The target was a DUF6984 family protein from the Rhizobium/Agrobacterium group.

Target sequence: MPRGLTDDEKQLLKTLVGEGAPFFRDLETQIESCLVEEVPEGGLELKPIDGRRLEVSDTVLGSGSIYDVDDVPIIFDLLQYDGYIAKLLIEKADSSSIKRALNYREIRALGYGRGLSLER

Starting nanobody, numbered sequentially along the chain: QVQLVESGGGLVQPGGSLRLSCAASGFILRDFRLYWVRQAPGKGPEWLSHMLGGDIPFKYTDSVKGRFTISRDNAKNTLYLQMNSLKPDDTAVYYCVATYFGRRRTDYWGQGTQVTVSS

Every structure and outcome here was computed, and none was tested experimentally.

## Candidate 1

We began with Y100Q and R105D in the binder's CDR3, and predicted binding held about level. Y100 had rested against target R120, while R105 had formed a salt bridge with target E91 and hydrogen bonds to the nearby backbone. Neither replacement kept a steady contact, so the contacts did not explain the tie. We stayed with the starting design.

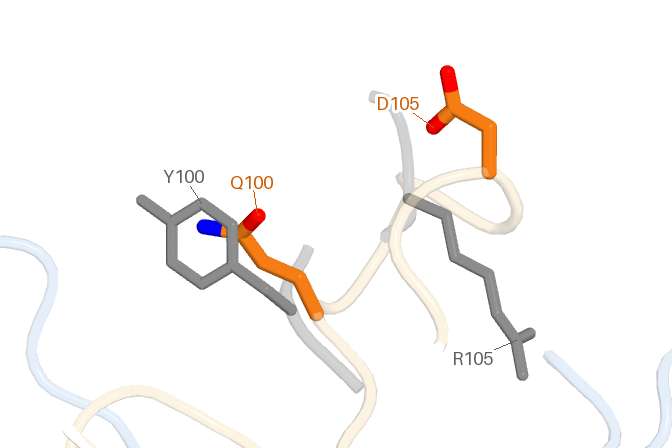
R105D and Y100Q, with the old binder laid onto the new pose, old side chains gray, new ones orange, and no target residue (blue in these close-ups) near enough to draw. Throughout, dashed lines are the polar contacts of just the one model drawn; the text goes by what most predictions agree on, which may be fewer bonds.

## Candidate 2

Incorporating T99K and G102L boosted predicted affinity. Neither CDR3 position had held a steady contact before. Now K99 lay against target A93 and hydrogen-bonded to its backbone, while L102 met target L118. Longer side chains plausibly reached unused surface, and both edits were carried forward.

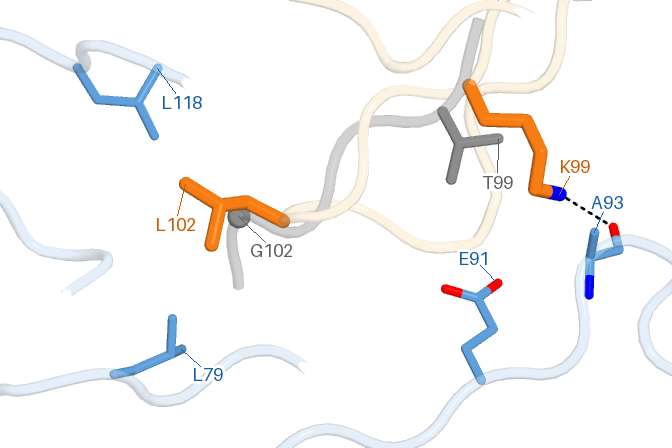
G102L and T99K with target L79, E91, A93 and L118.

## Candidate 3

For L52I with R105K, the computed call was better. In CDR2, isoleucine touched the same target residues as leucine had: S63, G64, I75 and L110. R105 had by now lost its steady contacts, and K105 only grazed target E91. These small differences left the gain largely unexplained, but this became the best design so far.

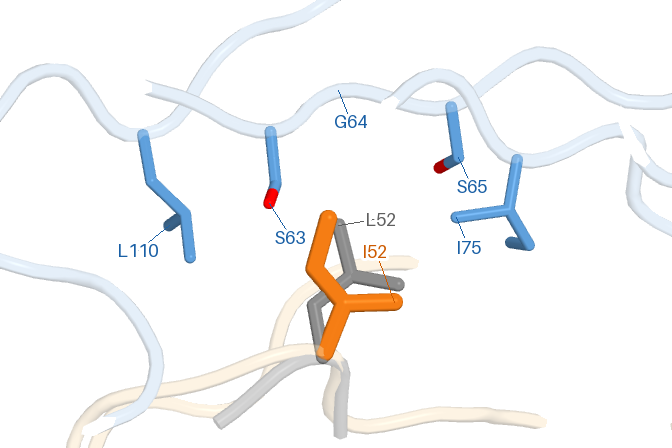
L52I with target S63, G64, S65, I75 and L110.

## Candidate 4

With G53N and F101R, modelled binding suffered. N53 gained a hydrogen bond to target S63, where glycine had only skimmed the surface. But F101 had nestled against target V60, D77, L116 and L118, and arginine made only glancing contacts. A charged group probably suited that mostly greasy patch poorly, even with an aspartate nearby. Neither edit was kept.

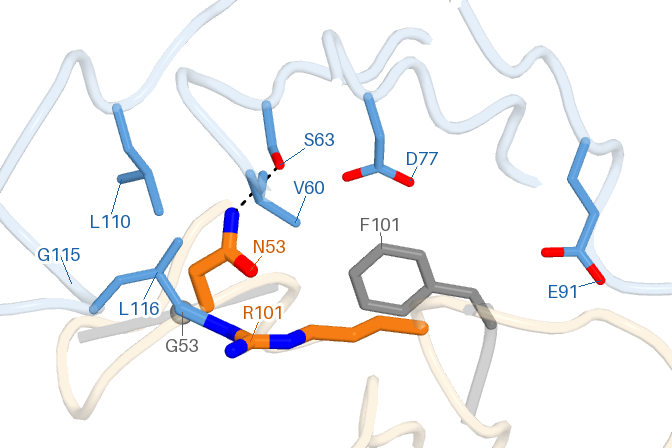
F101R and G53N with target V60, S63, D77 and L116.

## Candidate 5

F101Y with L102F was predicted to weaken binding. F102 added target L79 and L89 to leucine's contact with L118, but Y101 lost target V60 and L118. Two neighboring rings may have competed for space, and we set the pair aside.

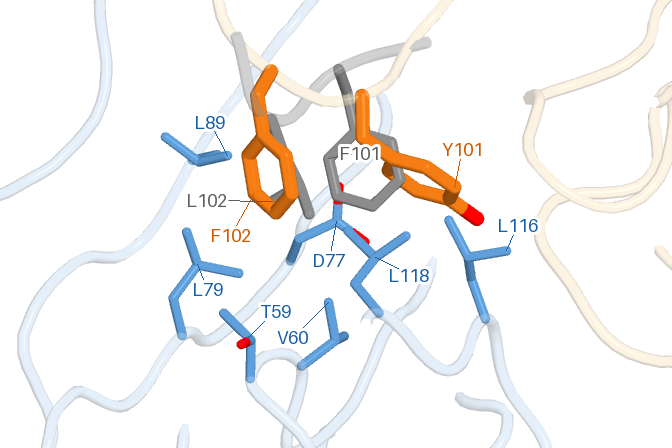
F101Y and L102F with target V60, L79, L89, L116 and L118.

## Candidate 6

R33G and Y35M, both in CDR1, seemed to diminish predicted affinity sharply. R33 had leaned on target I75 and formed salt bridges with D77 and E91, while Y35 had covered target P73 and A93. With the charge and the ring both gone, no reliable complex emerged, and the edits were dropped.

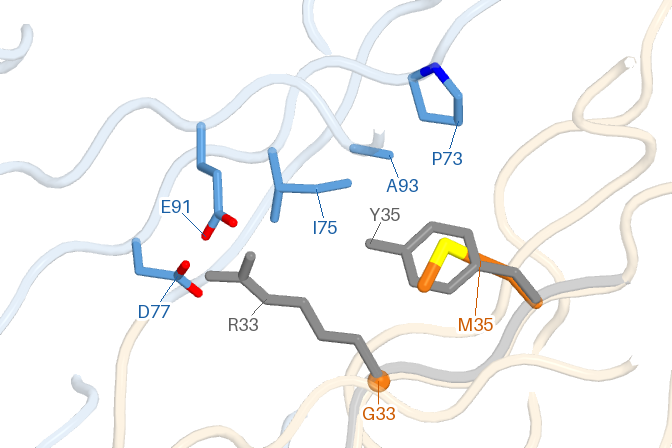
Y35M and R33G laid onto the earlier design's pose, with target P73, I75, D77, E91 and A93.

## Candidate 7

Next came D31N and F101Y, and predicted binding worsened. Binder position 31 remained at the fringe, near target L116. Y101 kept target V60 and L116 but lost D77 and L118, and binder L102 also slipped off L118. The extra hydroxyl may have unsettled this nonpolar cluster. Neither edit survived.

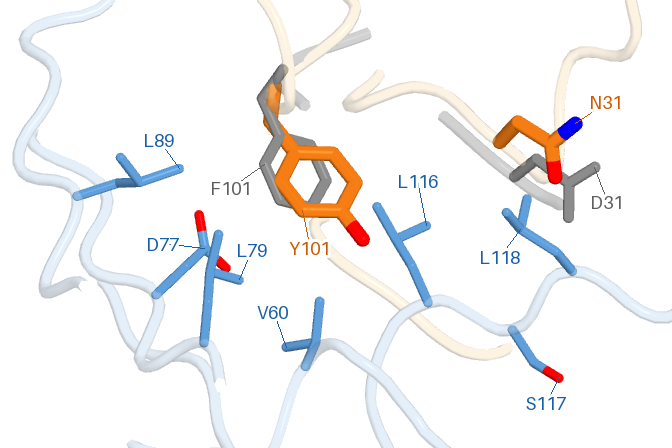
F101Y and D31N with target V60, D77, L116 and L118.

## Candidate 8

Introducing R33Y and L102S reduced expected affinity. Y33 hydrogen-bonded to target S63 and D77, but a neutral ring could not reproduce arginine's salt bridges. The small, polar S102 gave up leucine's hold on target L118. Either loss could have mattered, and both edits were discarded.

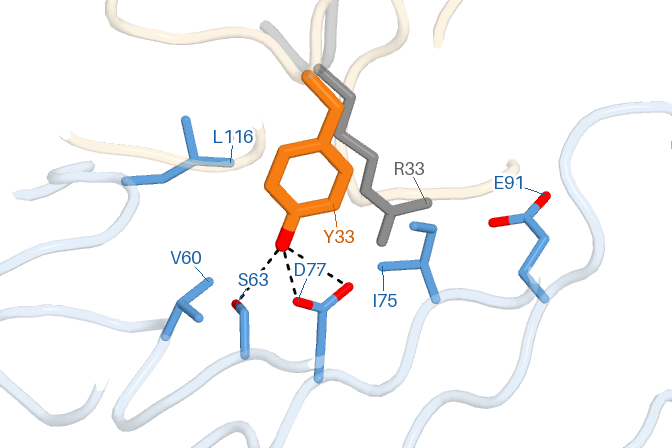
R33Y with target S63, I75, D77, E91 and L116.

## Candidate 9

For P57G with R104P, the prediction came back better. P57 had brushed target R108, R104 had made no steady contact, and neither replacement engaged the target. Elsewhere, binder I52 gained a backbone-to-backbone hydrogen bond with target L116. Glycine loosens a loop and proline stiffens one, so the benefit may have come through loop shape. This became the best design so far.

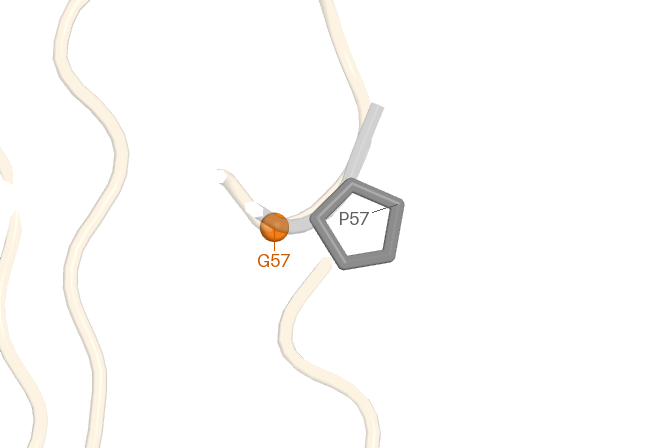
P57G, with no target residue near enough to draw.

## Candidate 10

Turning to D31M and K99L, modelled binding suffered badly. D31 had been peripheral, whereas K99 had donated a hydrogen bond to the backbone of target A93, which a leucine side chain cannot do. The complex could no longer be placed with confidence. That lost bond alone hardly explained such a fall, and we kept neither edit.

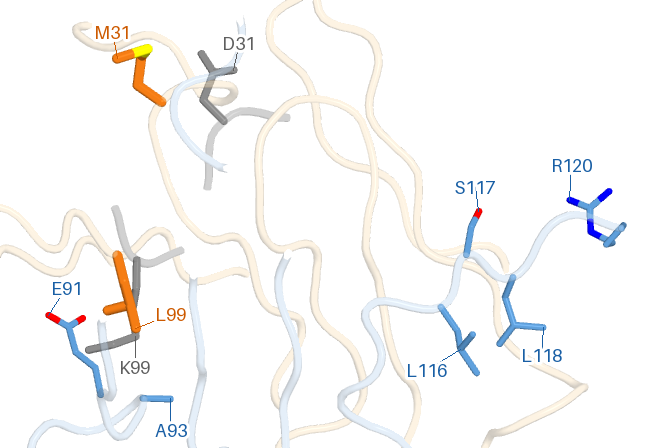
D31M and K99L with target E91, A93, L116 and L118.

## Candidate 11

R33K with G53N was predicted to weaken binding. Lysine kept target I75 and the salt bridge to D77 but missed E91, perhaps because arginine's broad tip spans two acids more easily. N53 again bonded to target S63, while binder I52 lost its backbone bond to target L116. The best design so far stood.

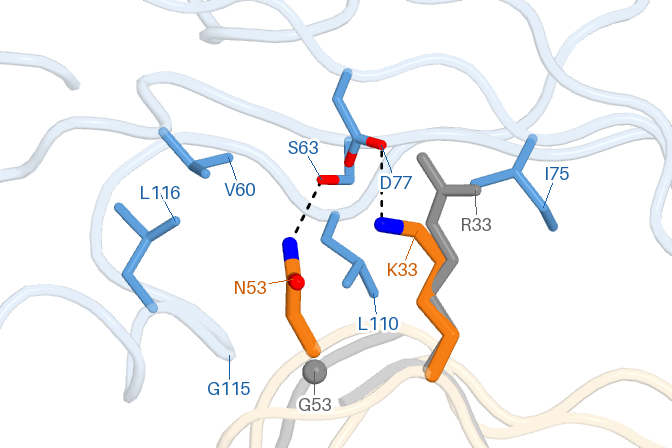
G53N and R33K with target S63, I75, D77 and G115.

## Candidate 12

G53N with Y100D appeared to cut computed affinity severely. The binder shifted, N53 moved against target V60, and D100 lost tyrosine's light touch on target L118. Binder I52 also lost target L110 and its bond to L116. A side chain at 53 may have crowded CDR2, though the new negative charge could also have contributed. Both edits were rejected.

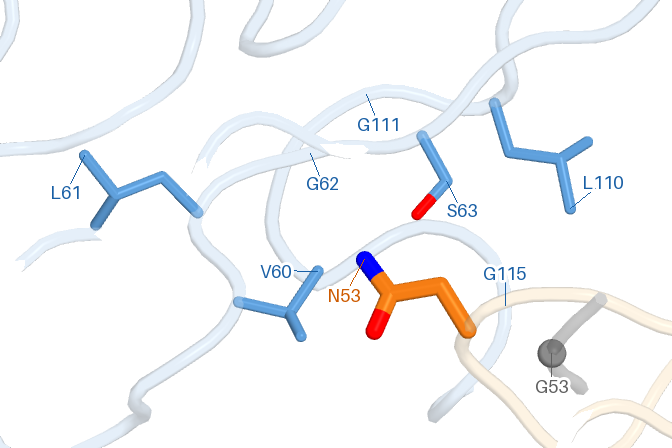
G53N with target V60, S63, L110 and G115.

## Candidate 13

We then came to Y35D and I52R, and predicted binding fell steeply. Y35 had covered target P73 and A93, and I52 had sat among target S63, G64, I75 and L110. No dependable pose remained, plausibly because charges had replaced two closely fitted, uncharged side chains. Neither was retained.

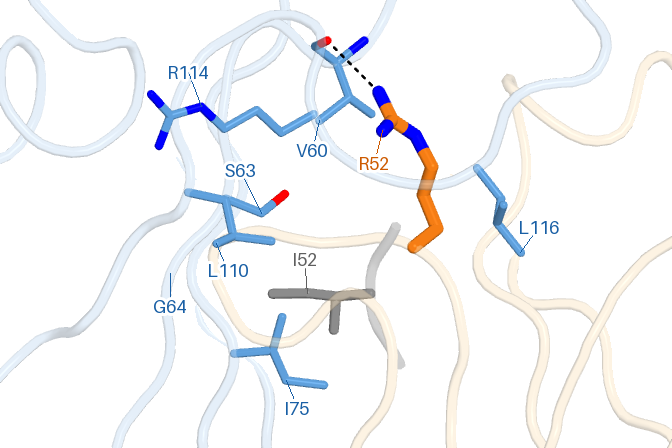
I52R with target S63, G64, I75 and L110.

## Candidate 14

Incorporating R30W and G53S greatly reduced predicted affinity. R30 had skirted target L116 and E119, and tryptophan found no steady partner. S53 only grazed target L110 and R114, and binder I52 again lost its backbone bond. Even serine may have been too much at 53, although these modest changes did not explain the size of the drop. We dropped both.

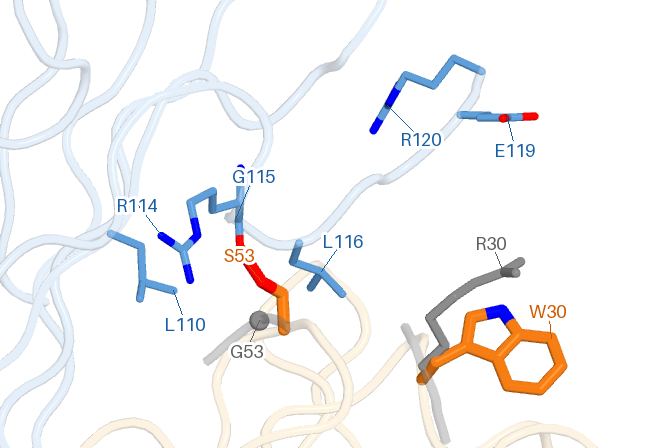
G53S and R30W with target L110, R114, L116 and E119.

## Candidate 15

For D31Y with L102V, the computed verdict was better. Where aspartate had scarcely reached the target, Y31 lay along its S117, L118 and E119. The smaller V102 still met target L118, and binder Y100 gained a hydrogen bond to the backbone of target E119. A firmer grip on this tail may have outweighed the loss of binder I52's backbone bond. Both edits went forward.

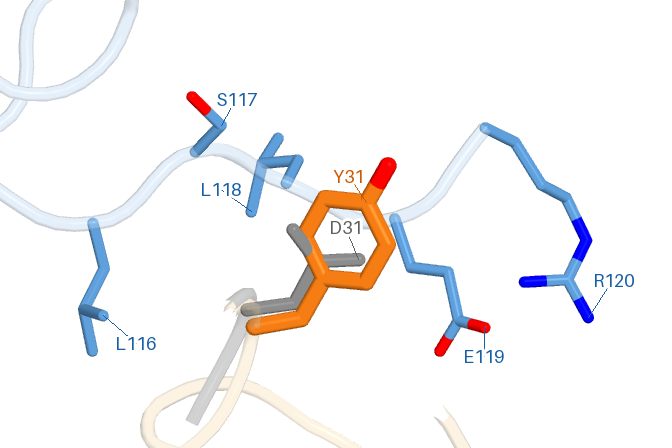
D31Y with target S117, L118 and E119.

## Candidate 16

As for F32Y with F101Y, modelled binding declined. Binder position 32 remained marginal, near target L116. Y101 kept phenylalanine's contacts and added target L79 and L89, but binder Y100 lost its bond to target E119, and binder V102 lost target L118. Once more, the hydroxyl may have disturbed the surrounding fit, and the edits were not kept.

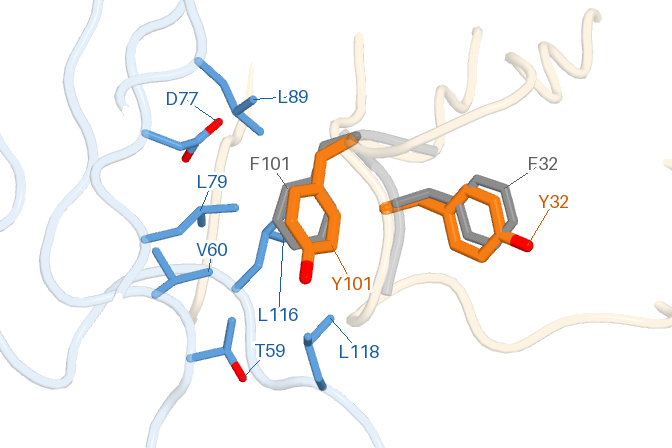
F101Y and F32Y with target V60, L79, L89, L116 and L118.

## Candidate 17

R33P with F101L seemed to lower predicted affinity drastically. Proline removed the charge that had paired with target D77 and E91, and leucine removed the ring that had met target V60, L116 and L118. No trustworthy complex formed, so both edits were abandoned.

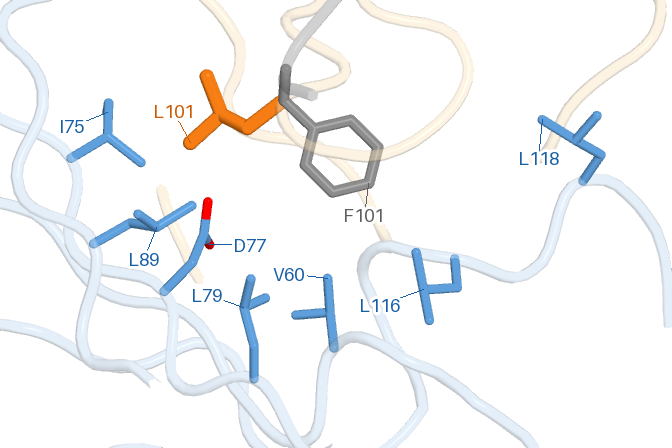
F101L with target V60, L116 and L118.

## What the predictions favored

Candidate 15 was the best overall, with a confidently modelled interface and far better predicted binding than the start. It carried D31Y, L52I, P57G, T99K, G102V, R104P and R105K.

Final sequence: QVQLVESGGGLVQPGGSLRLSCAASGFILRYFRLYWVRQAPGKGPEWLSHMIGGDIGFKYTDSVKGRFTISRDNAKNTLYLQMNSLKPDDTAVYYCVAKYFVRPKTDYWGQGTQVTVSS

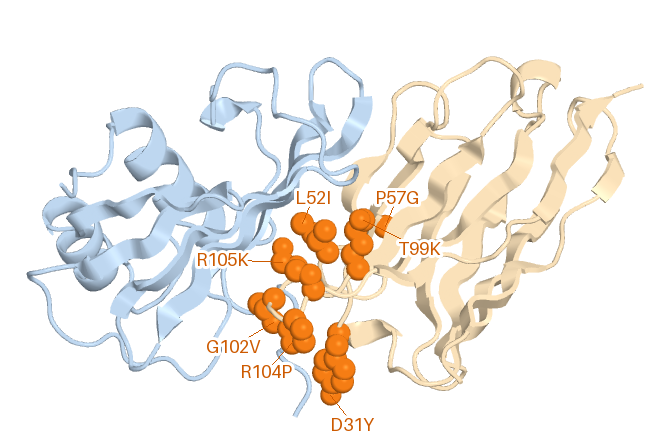
The whole final complex, with the target pale blue, the binder pale orange, and side chains that differ from the start as orange spheres.

Edits always came in pairs, so preferences at single positions remained inferences. The predictions favored positive binder side chains opposite the target's acids: R33 at D77 and E91, K105 at E91, and R103 at E41. Binder K99 supplied a hydrogen bond to the backbone of target A93.

They also favored aromatic or aliphatic side chains on the target's nonpolar patches. Binder F101 covered V60, L116 and L118, helped at L118 by V102 and Y31. Binder I52 sat against I75 and L110, and binder Y35 against P73 and A93. The binder's W47, H50, F58, K59 and T61, never edited, held the target's S65–P73 stretch and R108–L110.

The predictions argued against replacing binder R33, even with lysine, adding a side chain at G53, or putting charges at 35 and 52. At 101, every candidate with tyrosine, arginine or leucine fared worse, leaving phenylalanine the favored choice.